# Substitutions in a nanobody against inosine-5'-monophosphate dehydrogenase

The target is an archaeal inosine-5'-monophosphate dehydrogenase, possibly a single domain of it: METGVKAGDCMRRSLVTISEDASMYEAARVMTEAKVGGLLVTDSKKKIYAIMTDDDIVRKAVATKKMDLKVKDIASKPLVGVSASADINEAAKLMGQKNIKRLAVFDAGKIVGIMSERDIVRISPSLYDLIAEKEHLKQ

The starting nanobody, numbered sequentially along its chain, is: QVQLQESGGGLVEAGGSLRLSCLGSGLTISLVRMGWFRQAPGKEREFVASISRDGGSTNYADSVKGRFTISRDNAKNTVYLQMSSLKPEDTAVYYCAGFRRGYPPVWGQGTQVTVSS

All structures and changes in binding described here come from computational prediction, and none has been measured at the bench.

1. P105V, in CDR3, is predicted to be harmful, so the starting design stays. The binder's Pro105 rests against the target's Ile123, whereas the valine variant has no reliable placement on the target. Valine is also small and nonpolar, which suggests that proline's ring shape or its restraint on the backbone matters here.

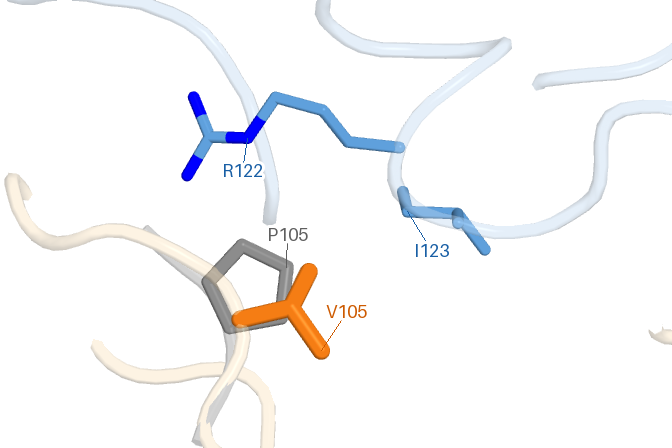
P105V overlaid on the earlier pose near target Arg122 and Ile123, with the old side chain gray, the new one orange and target residues blue. Dashes in these pictures mark polar contacts in a single prediction; the discussion ignores those that don't recur across predictions.

2. R33M, F99W, Y103F and P105E together give a predicted loss. In the starting design, Arg33 of CDR1 forms a salt bridge with target Asp9, Phe99 of CDR3 lies against target Val5, Asp9 and Ile123, and Tyr103 only grazes the surface. The variant's pose is uncertain. Methionine gives up the positive charge, tryptophan adds bulk and glutamate puts a charge at a nonpolar contact, so several causes are plausible.

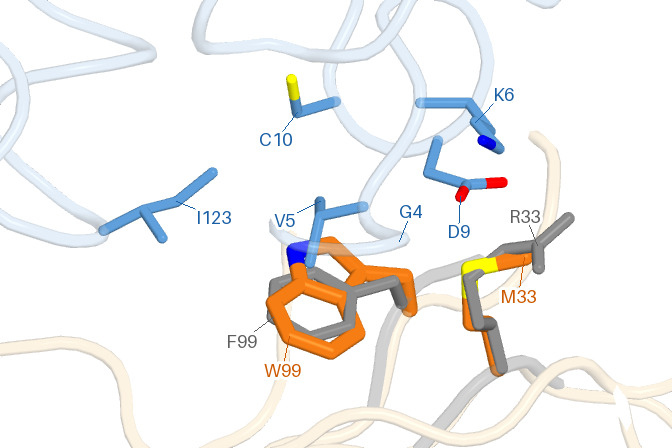
R33M and F99W overlaid on the earlier pose, with target residues including Val5, Lys6, Asp9 and Ile123.

3. With S50Y, N59S, R101L and P105A, the nanobody is inferior to the start by the score. In the original CDR2, Ser50 hydrogen-bonds to the backbone of target Thr3, and Asn59 lies along target Glu2 to Gly4. In CDR3, Arg101 forms a salt bridge with target Asp107. Leucine offers that acid no polar partner, and tyrosine may crowd the serine's site, but no dependable structure emerges to test either idea.

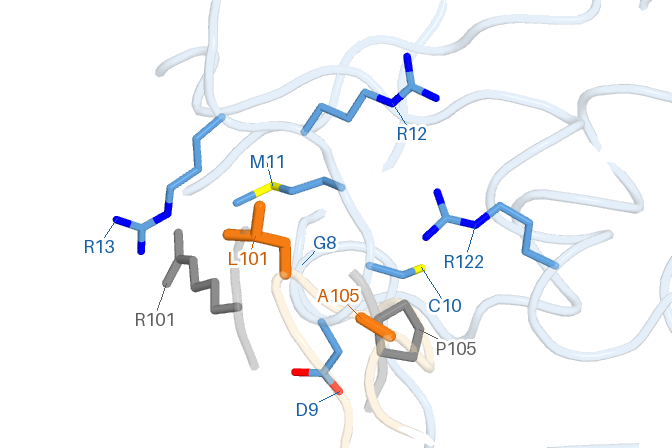
R101L and P105A overlaid on the earlier pose, with target residues including Gly8, Met11 and Arg122.

4. The set R33K, F99Y, R100K and R101Y is predicted to be harmful. Of the binder residues replaced, Arg100 only brushes target Asp9, while the others make substantial contacts. Lysine keeps arginine's charge but shortens its reach, and tyrosine at 99 adds a hydroxyl to a largely nonpolar site. The variant cannot be placed confidently, and no single substitution can be blamed.

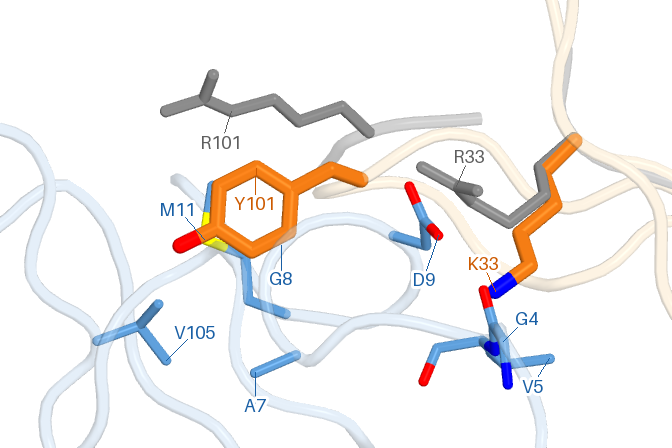
R101Y and R33K overlaid on the earlier pose, with target residues including Gly4, Gly8, Asp9 and Met11.

5. P105R alone brings a predicted loss. A long, charged side chain replaces the compact ring that touches target Ile123, and the pose becomes uncertain. Repulsion from target Arg122 is possible, but since neutral valine also loses, removal of the proline is the simpler explanation.

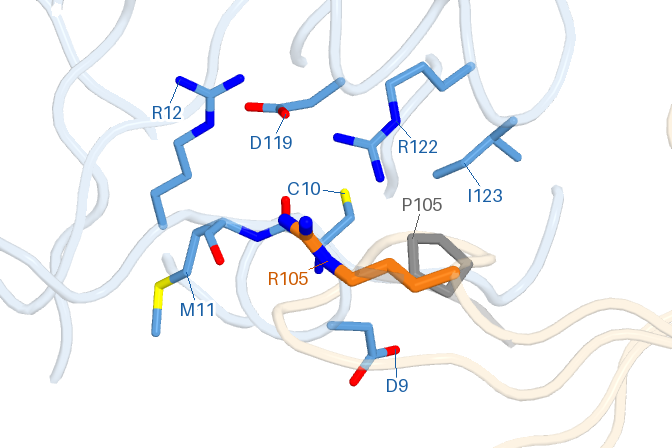
P105R overlaid on the earlier pose, with target residues including Asp119, Arg122 and Ile123.

6. R33S is inferior by the score, leaving the start as the best design so far. Besides pairing with target Asp9, the binder's Arg33 hydrogen-bonds to the backbone of target Gly4 and lies against Lys6. Short, neutral serine probably cannot replace these interactions, and the variant finds no convincing pose.

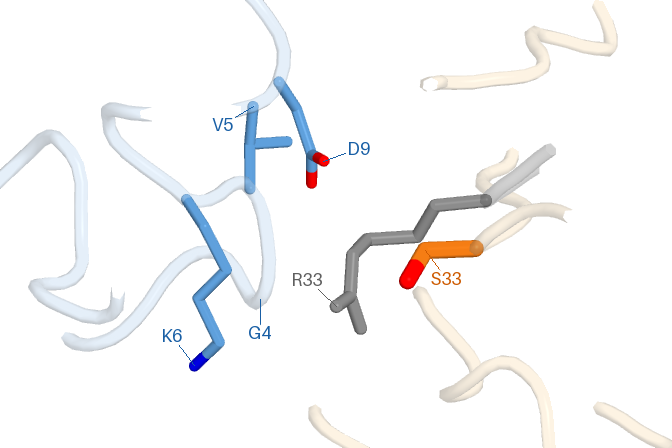
R33S with target Gly4, Val5, Lys6 and Asp9.

7. P104G, in CDR3, is predicted to be helpful and is carried forward. Pro104 has no consistent contact with the target, and Gly104 only just reaches target Asp9, so contacts do little to explain the gain. Glycine's freer backbone may let the loop settle more comfortably.

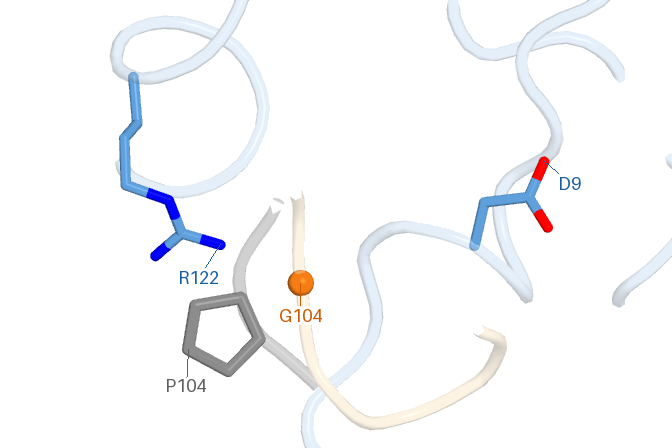
P104G with target Asp9 and Arg122.

8. Adding N59H and P105E to this design produces a large predicted loss. Beforehand, the binder's Asn59 lies against target Glu2 and Thr3, and Pro105 lightly touches target Arg122 and Ile123. Afterwards there is no trustworthy pose. Steps 1 and 5 cast suspicion on the proline's replacement, although the histidine may contribute.

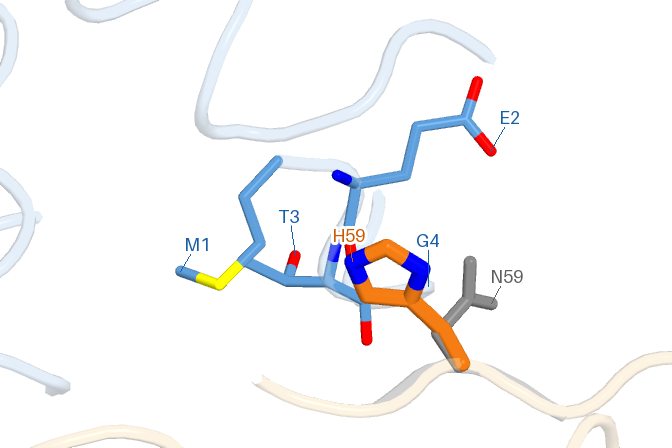
N59H overlaid on the earlier pose beside target Met1, Glu2, Thr3 and Gly4.

9. L31D and R101Y yield a predicted gain, and both join the best design so far. Position 31, in CDR1, makes no lasting contact in either form. Tyr101 keeps arginine's packing against target Gly8 and Met11, adds Ala84, and trades the salt bridge to Asp107 for a hydrogen bond. The backbones of binder Tyr101 and Gly104 now hydrogen-bond to target Asp9, while binder Tyr103 loses its hydrogen bond and packing with target Arg13. A ring with a polar tip seems to suit this nonpolar patch edged by an acid, though R101Y is not tested alone. Its presence in step 4 shows that a losing combination need not condemn each member.

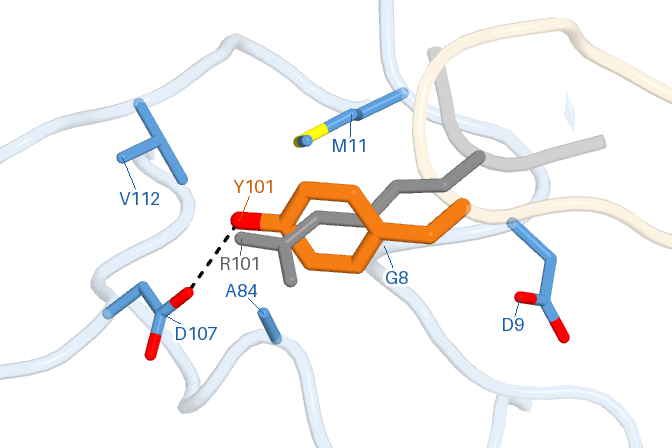
R101Y with target Gly8, Asp9, Met11, Ala84, Asp107 and Val112.

10. The CDR2 pair S50E and N59V is predicted to be very harmful and is dropped. Glutamate lacks the hydroxyl with which Ser50 bonds to the backbone of target Thr3, and it brings negative charge toward target Glu2. Branched valine may also fit poorly along those residues. Both explanations are tentative, because the variant has no reliable pose.

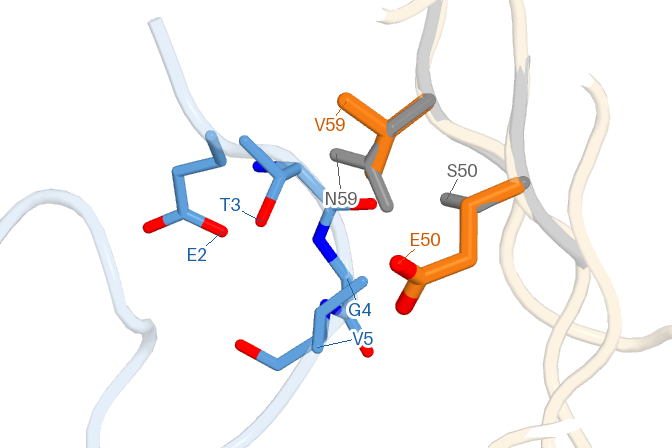
S50E and N59V overlaid on the earlier pose beside target Glu2, Thr3, Gly4 and Val5.

11. Combining R53D, G56S, Y101R and Y103R makes a design far inferior by the score. Binder positions 53 and 56, in CDR2, make no steady contact, and neither does the new Arg103. Arg101 regains its salt bridge to target Asp107, but it lacks tyrosine's packing and sits near the like charge of target Arg13. The backbone hydrogen bonds from binder positions 101 and 104 to target Asp9 also vanish. The salt bridge apparently cannot make up for these changes.

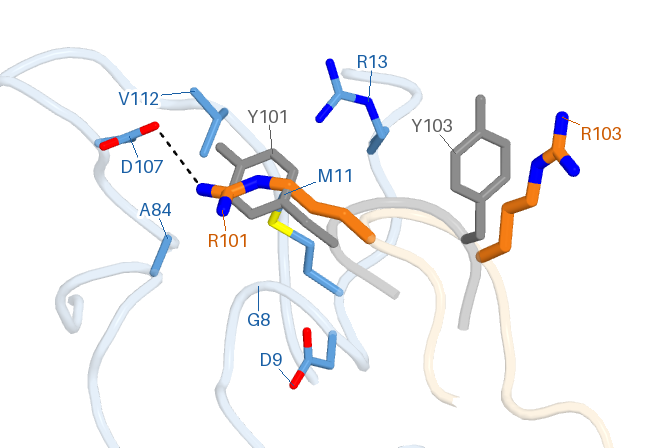
Y101R and Y103R with target residues including Asp9, Met11, Arg13 and Asp107.

12. S30G, in CDR1, is predicted to be harmless but brings no gain, so it is not kept. Neither serine nor glycine engages the target consistently, which fits the essentially unchanged result.

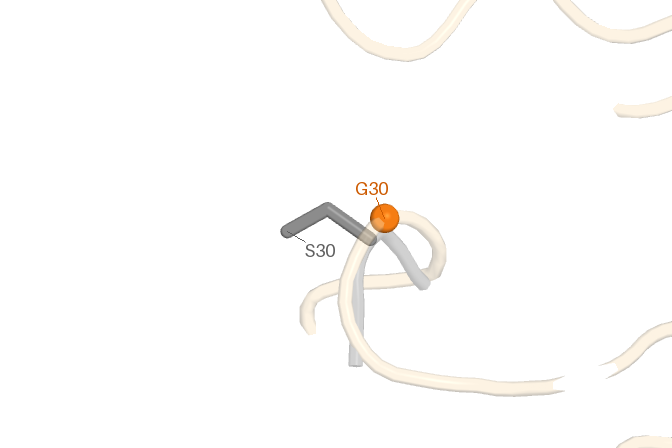
S30G, with no target residue near enough to be drawn.

13. V32Y, R53S, N59Y and Y103R make a design that is superior by the score, and all are carried forward. The binder's Tyr59 covers target Gly4 as well as Glu2 and Thr3, perhaps because a flat ring lies well along this stretch of chain. Binder positions 32 and 53 have no steady contact, position 103 shifts its light touch from target Arg13 to Asp9, and Gly104 loses its backbone bond to that aspartate. Tyr59 is a plausible contributor, but its effect is not isolated.

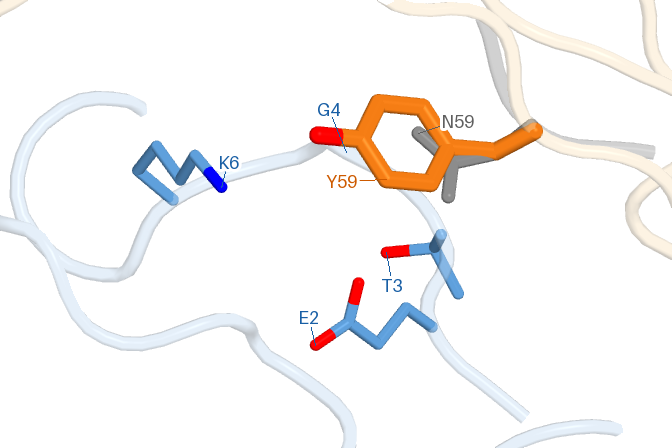
N59Y with target Glu2, Thr3, Gly4 and Lys6.

14. F99M on its own causes a large predicted loss, and phenylalanine stays. Methionine still meets target Val5 and Asp9 but no longer packs against Ile123. The broad, rigid ring appears to bridge the target's N-terminal segment and the helix bearing Ile123 in a way that a slender, flexible side chain does not.

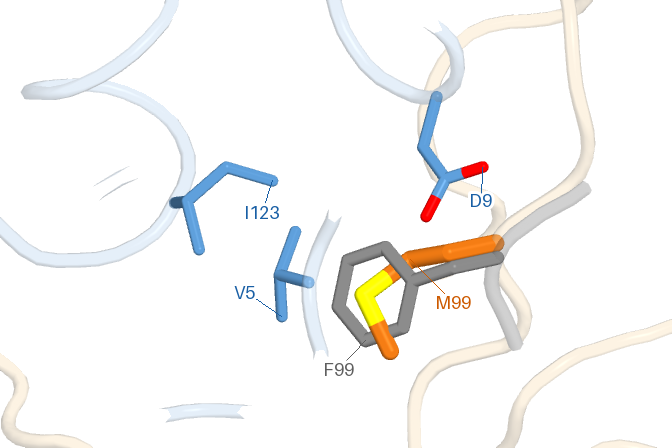
F99M with target Val5, Asp9 and Ile123.

15. Together, Y59Q, F99L, Y101F and G102Y are predicted to be strongly harmful. The binder loses aromatic rings at 59 and 99, along with the hydroxyl that Tyr101 offers target Asp107. Its Gly102 bonds backbone to backbone with target Gly8, a close approach that tyrosine could obstruct. With no credible pose, these causes remain conjectures.

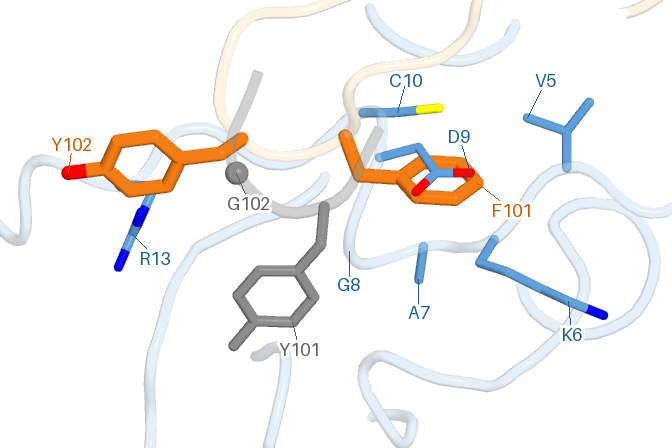
Y101F and G102Y overlaid on the earlier pose, with target residues including Gly8, Asp9 and Arg13.

16. R33V, S50L, Y59N and R103Q result in a large predicted loss. Valine cannot form Arg33's salt bridge to target Asp9, leucine cannot supply Ser50's hydrogen bond to target Thr3, and asparagine offers less surface than Tyr59. The binder's Arg103 has little contact to lose. The variant's placement is unresolved, but the outcome agrees with step 6.

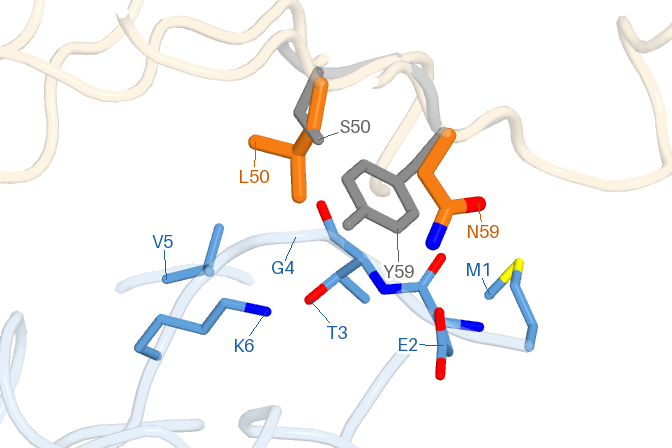
Y59N and S50L overlaid on the earlier pose beside target Met1 through Lys6.

The best design overall comes from step 13 and carries L31D, V32Y, R53S, N59Y, R101Y, Y103R and P104G. It is far superior to the start by the score, and its interface is predicted with moderate confidence.

Its sequence is: QVQLQESGGGLVEAGGSLRLSCLGSGLTISDYRMGWFRQAPGKEREFVASISSDGGSTYYADSVKGRFTISRDNAKNTVYLQMSSLKPEDTAVYYCAGFRYGRGPVWGQGTQVTVSS

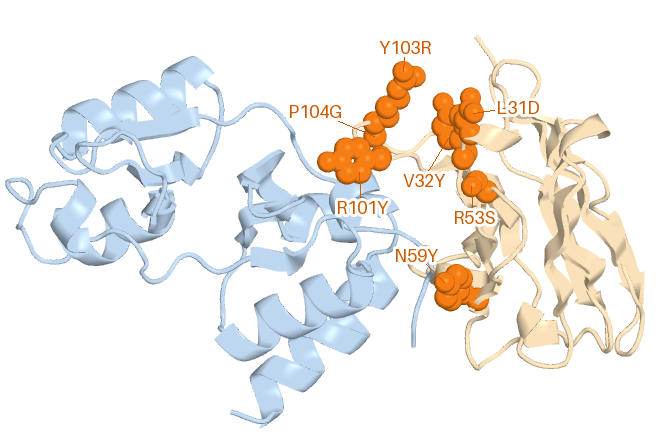
The final complex, with the target pale blue, the binder pale orange and side chains that differ from the start as orange spheres.

Against this target, the predictions favor a binder that holds both the N-terminal segment and the region around Ile123. The clearest evidence supports binder Phe99 as an aromatic bridge between them, Arg33 as a long positive partner for target Asp9, and Pro105 against target Ile123, preceded by a flexible Gly104. Combined substitutions suggest tyrosine at binder positions 59 and 101 for broad packing, a small hydrogen-bonding serine at 50, and glycine at 102.

In the binder's framework, Phe37, Glu44, Arg45 and Trp107 meet target residues 122 to 126, and Phe47 covers target Met1 and Thr3, although no step tests alternatives. The predictions argue against removing the ring at 99, shortening Arg33 or replacing Pro105, and more tentatively against bulk or charge at 50 and a return to arginine at 101.